The target was the KH-like domain of the GTPase Der from Chlamydia felis.

Target sequence: RKVPTPVVNKTLASALQKHHPQVINGRRLRIYYAIHKTATPFQFLLFINAKSLLTKHYECYLKNTLKTSFNLYGIPFDLEIKEKA

Starting minibinder: MSAYFRSLSKKAQIKILEADMTRQLTELANEIWAVDDRYAGASKGSENYRKQEREIKALQNKMDPVHADFARKVAEVEQ

Folding the sequences together gives this model.
């Protein structure tokens, strides 16, 4: 099942606007770009500013948002997170 | 590589195309992270903050064509 990249990015941007991530050391989580990968074990690849800004609770919120928005209940998927090396 | 690529299954071809797209997006993301470092500590509302935001937006805009190229190539493989 494939979700168009513009839709993924719009959905995630809306999710962040609806429920802002917490401020940690003066910064908030920022997602620079996201894609839905269908040819690998990782289904959503997110390029973010820092993993330390992505709490477990907020990651669950994002995963639940993707599940509900794209009807992925019962379909295994994961978030592949890329941050500055 | 072209003859070898075409000998692969459609699934394998798409996997290679996706890996190449991911590599290109990661190169653009590295540029974004360098911009973030260059303007680290810029106060919201400052000129440096506005420069940072413009540079990041420009790089984000470069990611869309990379994905569009991937999508076109996948459609060609699936034909």
């Amino acid at each position: 099942r494939k979700v168009p990249t513009p839709v993924v990015n719009k959905t995630l941007a809306s999710a962040l606007q609806k429920h802002h991530p917490q401020v940690i050391n003066g910064r908030r989580l920022r997602i620079y770009y996201a894609i839905h990968k269908t040819a690998t074990p990782f289904q959503f690849l997110l390029f973010i500013n820092a993993k330390s800004l992505l709490t477990k609770h907020y990651e669950c919120y994002l995963k639940n948002t993707l599940k509900t928005s794209f009807n992925l209940y019962g379909i295994p998927f994961d978030l592949e997170i890329k941050e500055k090396a | 590589m072209s003859a070898y690529f075409r000998s692969l299954s459609k699934k394998a071809q798409i996997k290679i195309l996706e890996a190449d797209m991911t590599r290109q997006l990661t190169e653009l993301a590295n540029e974004i992270w360098a911009v973030d470092d260059r303007y680290a500590g810029a106060s919201k509302g400052s000129e440096n903050y506005r420069k940072q935001e413009r540079e990041i937006k420009a790089l984000q805009n470069k990611m869309d064509p990379v994905h569009a190229d991937f999508a076109r190539k996948v459609a060609e493989v699936e034909q």

Every structure and outcome here was computed rather than measured, with each mutation's effect inferred from the predicted interface.

The first mutant, Asp36Trp + Ile56Tyr + Asp64Met, was predicted to lose much of the starting design's affinity. The binder's Ile56 had rested against target Arg30 and Tyr32, Asp64 had hydrogen-bonded to target Tyr33, and Asp36 had grazed target Arg27 and Tyr32. The mutant could not be placed reliably on the target. Methionine cannot match aspartate's hydrogen bonding, and two new rings may have crowded Tyr32, but these effects could not be separated. The starting design remained the incumbent.

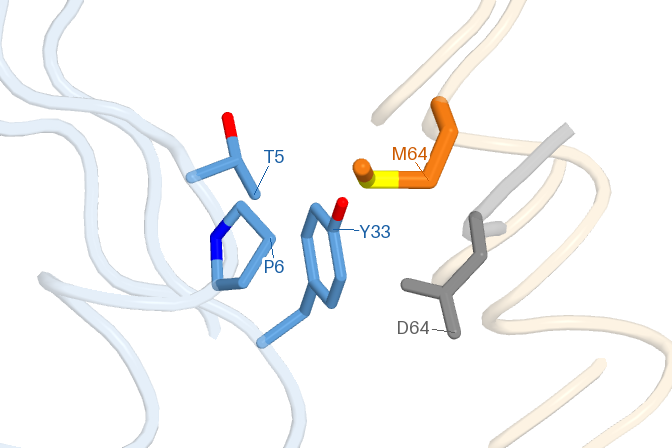
Asp64Met beside target Thr5, Pro6 and Tyr33, with the old side chain gray, the new one orange and target residues blue. Here and below, any dashes link polar atoms that lie close in one sampled model; the description keeps to bonds found in a majority of the models.

With Met21Gln, predicted binding rose slightly. In the binder's second helix, methionine and glutamine alike only brushed target Ile35, so the contacts did not explain why the more polar residue did better. This mutant became the incumbent.

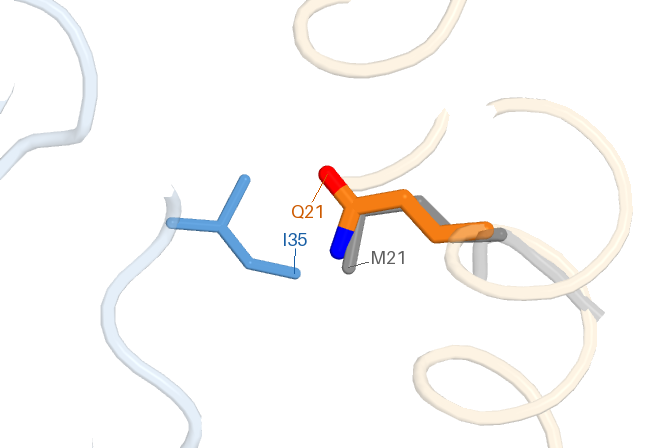
Met21Gln next to target Ile35.

Modelled binding after Glu18Tyr + Trp33Glu + Met63Trp was far worse than the incumbent's. The binder's Glu18 had hydrogen-bonded to the backbone of target Thr38 and Ala39, while Met63 had leaned on target Tyr33. Trp33 had lain along target Lys82, Glu83 and Lys84 and hydrogen-bonded to the backbone of target Ile48. No dependable complex emerged, perhaps because three separate footholds had changed at once.

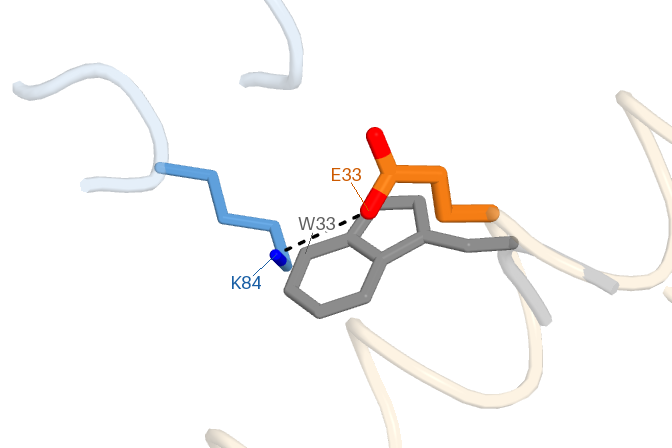
Trp33Glu with target Lys84, the old binder overlaid on the new pose.

Thr26Asp registered a drop in predicted affinity. The threonine, in the second helix, had scarcely reached target Phe47 and Lys82, whereas the negatively charged aspartate formed a salt bridge with Lys82. Binder Glu78 also paired with target Lys2, and Trp33 met target Phe47. However, binder Glu18 lost its contact with target Lys37 and its backbone hydrogen bonds to Thr38 and Ala39, which may have outweighed those gains.

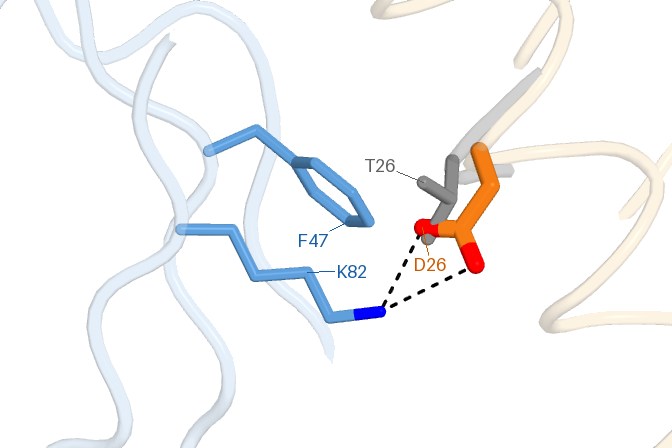
Thr26Asp beside target Phe47 and Lys82.

For predicted binding, Ala29Met was severely detrimental. The small alanine in the second helix had sat against target Phe47, and methionine reached target Tyr32 as well. Binder Lys11 gained contact with target Thr40, but Asp36 lost a salt bridge to target Arg27, and Glu18 and Asp37 lost their packing against target Ala39 and Lys84, respectively. The longer side chain probably shifted a helix that needed to lie close to the target.

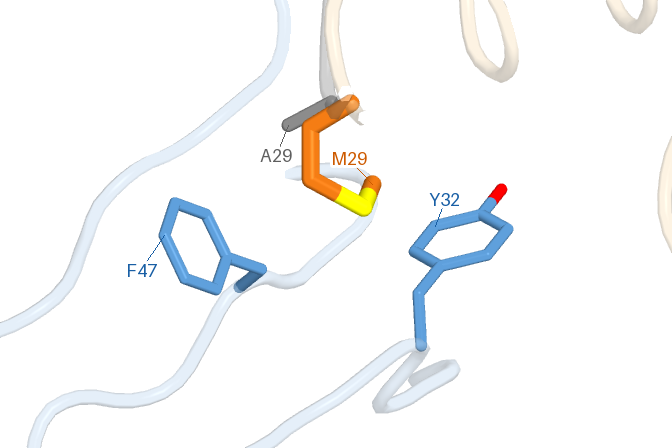
Ala29Met with target Tyr32 and Phe47.

The modelled interface after Trp33Lys + Asp37Arg + Met63Ala was plausibly far less stable. The mutations removed the binder's broad tryptophan ring, the aspartate that had paired with target Lys84, and most of the side chain touching target Tyr33. No convincing bound arrangement was found. New positive charges near target Lys82 and Lys84 may have added repulsion to the loss of packing.

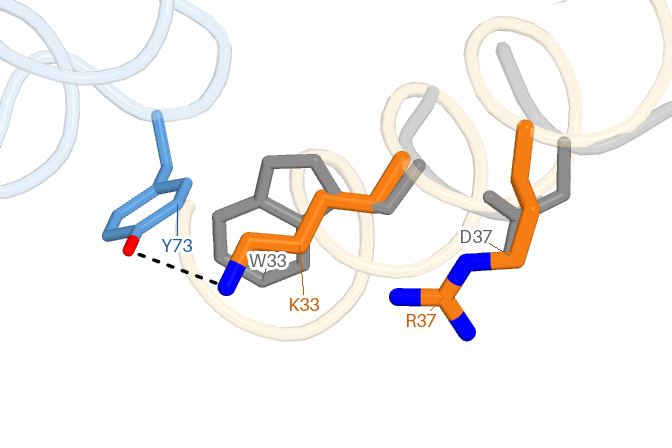
Trp33Lys + Asp37Arg with target Tyr73, the old binder superimposed on the new pose.

The His67Val variant was predicted to gain affinity. In the third helix, histidine had touched and hydrogen-bonded to target Thr5. Valine gave up that bond but nestled against both Thr5 and target Tyr33, suggesting that a compact nonpolar group fitted this spot better. Elsewhere, binder Trp33 picked up target Phe47, and Asp36 hydrogen-bonded to target Tyr32. Val67 joined Gln21 in the incumbent.

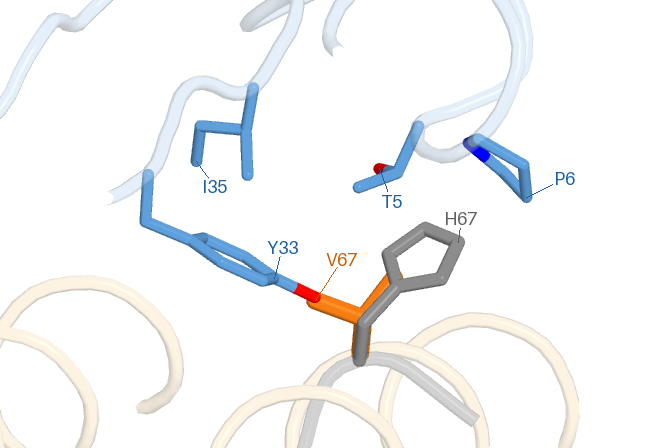
His67Val among target Thr5, Pro6, Tyr33 and Ile35.

Given Glu18Asp + Gln21Arg + Val67Ser, computed binding stayed about level. The binder's shorter Asp18 still reached target Lys37 and the Thr38 backbone, but no longer Ala39. The long Arg21 lay against target Ile35 and hydrogen-bonded to the backbone of target His36, while Ser67 stayed on target Thr5 and traded packing against Tyr33 for a hydrogen bond. Gains and losses may have cancelled, and the incumbent was kept.

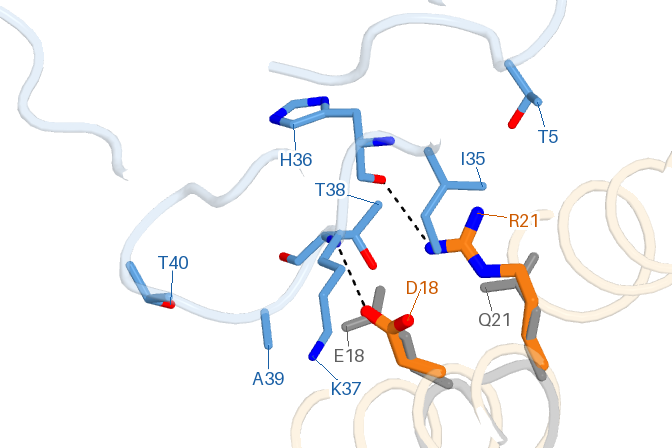
Glu18Asp + Gln21Arg beside the target stretch from Ile35 to Thr40.

Predicted binding after Thr22Ile + Asp36Ala + Ala71Glu was slightly better than the incumbent's. Where binder Thr22 had made only glancing contact, the larger, nonpolar isoleucine settled against target Lys37 and Leu45. Ala36 surrendered a salt bridge to target Arg27 and a hydrogen bond to target Tyr32. In the third helix, Glu71 formed a salt bridge with target Lys2, where alanine had lacked a steady partner. This mutant alone could not show which change helped, and all three were carried forward.

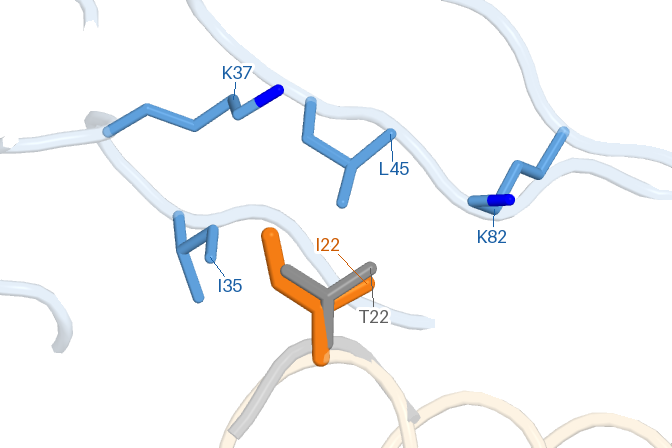
Thr22Ile among target Ile35, Lys37, Leu45 and Lys82.

The reversion Glu71Ala registered as essentially flat in predicted affinity. The salt bridge to target Lys2 disappeared and binder Ile22 slipped off target Lys37, while Ile14 and Phe70 found target Ala39 and Thr38, respectively. The bridge therefore seemed dispensable, pointing to position 22 or 36 as the source of the previous small gain. The incumbent retained Glu71.

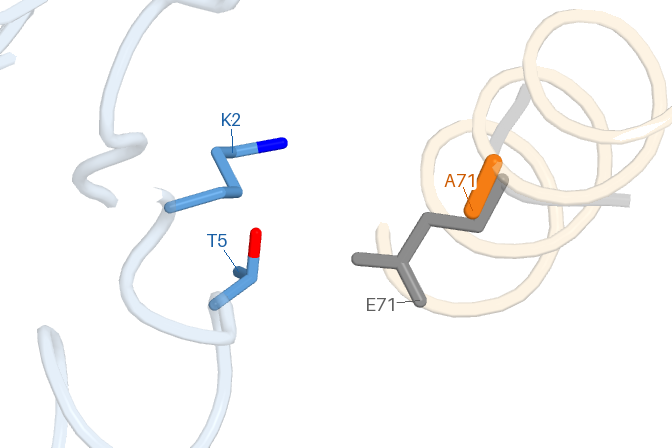
Glu71Ala near target Lys2 and Thr5.

Thr26Asp, now made in the updated incumbent, was roughly neutral for predicted binding. Aspartate again formed a salt bridge with target Lys82, and also pressed against it. This time binder Glu18 kept its backbone hydrogen bonds, which may explain why the earlier penalty did not recur. In neither setting did the extra charge pair bring a net benefit, and it was not adopted.

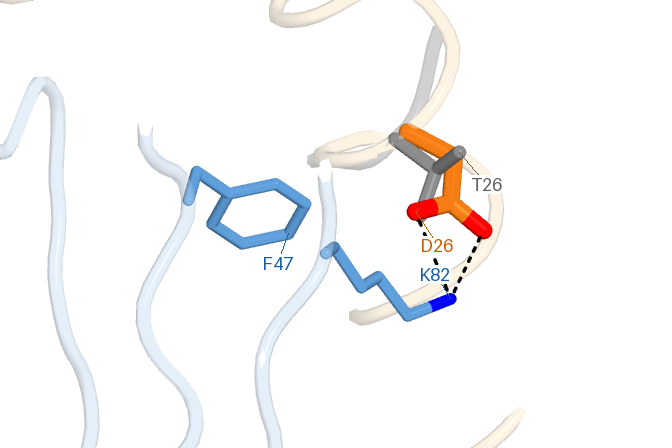
Thr26Asp with target Phe47 and Lys82.

After Leu25Lys, the computed interface looked far less stable. Leucine, in the second helix, had fitted against target Ile35 and Phe47, and with lysine there the binder had no well-defined position on the target. Burying a charged amine against those hydrophobic side chains would strip it of water without supplying a partner, a likely reason that one mutation cost so much.

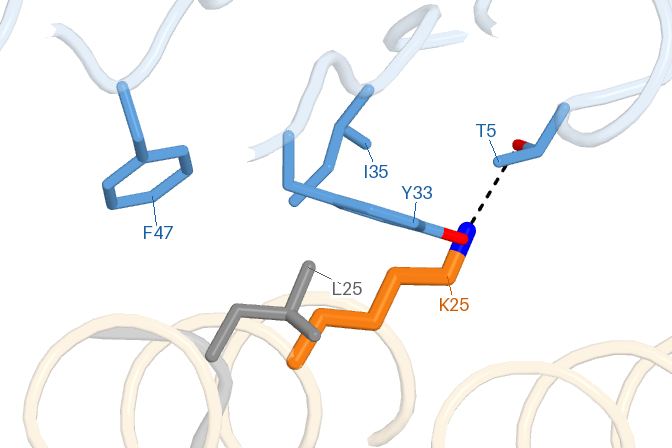
Leu25Lys with target Thr5, Tyr33, Ile35 and Phe47.

The Ile22Thr + Thr26Ser + Glu71Ala variant was expected to lose a great deal of affinity. Binder Thr22 only skimmed target Lys37 and Leu45, Ser26 remained as marginal as threonine had been, and the salt bridge to target Lys2 was gone. Binder Glu18 also lost its backbone hydrogen bonds, and Val67 left target Thr5. Since Glu71Ala alone had been tolerated, losing the isoleucine was a plausible cause, although Ser26 or the combination could not be excluded.

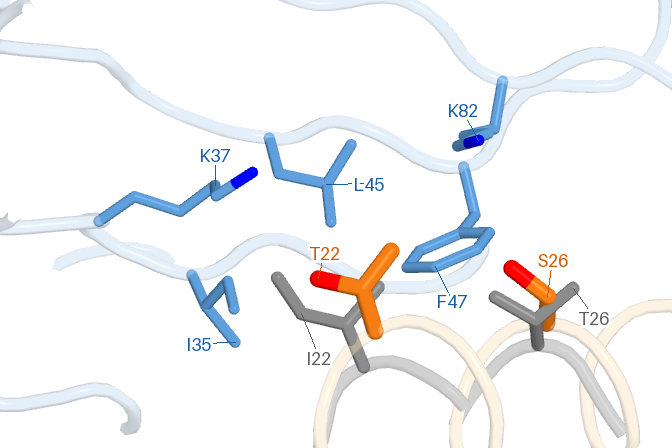
Ile22Thr + Thr26Ser beside target Ile35, Lys37, Leu45, Phe47 and Lys82.

With Glu18Thr + Ile22Met + Trp33Glu, predicted binding dropped steeply. The binder's Glu18 had held the target loop from Lys37 to Ala39, Ile22 had covered target Leu45, and Trp33 had spanned target Tyr32, Phe47 and Lys82 through Lys84. The new complex was too uncertain to read. Threonine was probably too short for the loop, and glutamate a poor substitute for an aromatic ring, but no mutation was isolated.

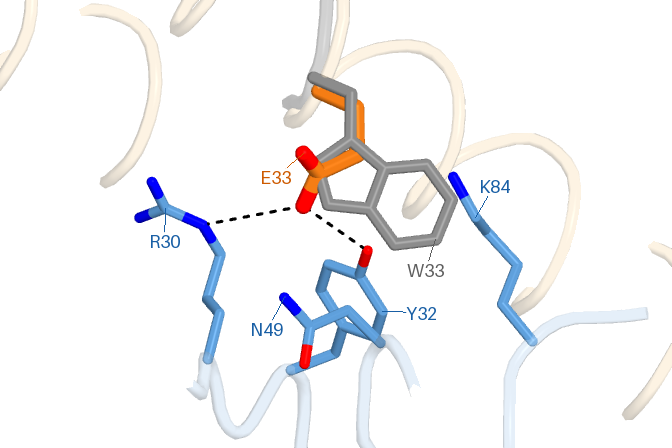
Trp33Glu with target Arg30, Tyr32, Asn49 and Lys84, the old binder laid over the new pose.

Modelled binding after Asp37Tyr was about on par with the incumbent's. The aspartate in the second helix had formed a salt bridge with target Lys84, which tyrosine hardly touched. Binder Ile14 and Phe70 gained contacts with target Ala39 and Thr38, while Ile22 lost target Lys37. The bridge to this loop lysine was apparently minor or easily offset, and the incumbent stood.

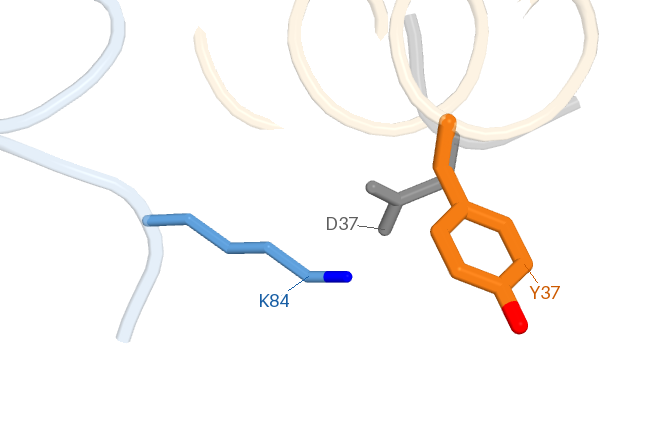
Asp37Tyr next to target Lys84.

The best design overall carried Met21Gln + Thr22Ile + Asp36Ala + His67Val + Ala71Glu. It was predicted to bind far better than the starting design, with a confidently modelled interface.

Final sequence: MSAYFRSLSKKAQIKILEADQIRQLTELANEIWAVADRYAGASKGSENYRKQEREIKALQNKMDPVVADFERKVAEVEQ

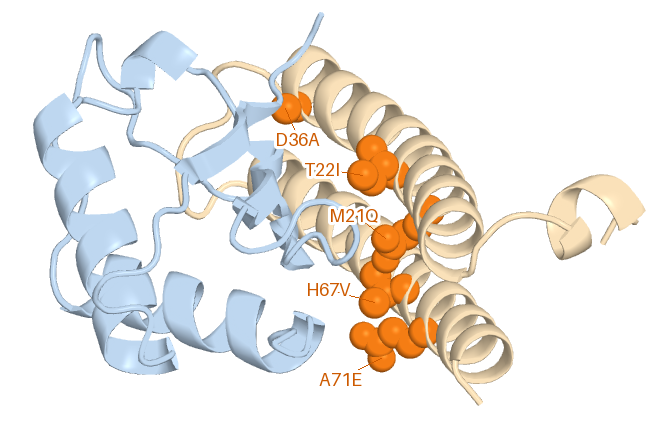
The final complex, with the target pale blue, the binder pale orange and side chains that differ from the start as orange spheres.

The predictions favored a binder whose second helix laid snug nonpolar side chains across the target's strands: Leu25 on target Ile35 and Phe47, a small Ala29 against Phe47, and probably Ile22 on target Leu45. On either side, binder Glu18 supplied a long carboxylate for the backbone of target Thr38 and Ala39, and Trp33 supplied a broad ring and a hydrogen bond to the backbone of target Ile48. Every mutant lacking that tryptophan fared far worse, though each carried other mutations too.

On the third helix, the predictions preferred compact valine to histidine at position 67, against target Thr5 and Tyr33. Binder Ile56, Met63 and Asp64 gave target Tyr32 and Tyr33 nonpolar packing and a hydrogen bond, but none was tested alone. The things to avoid were a charge at binder position 25, bulk at 29, and changes that pulled Glu18 off the target backbone. Individual salt bridges to target Lys2, Lys82 or Lys84 appeared to add little predicted affinity.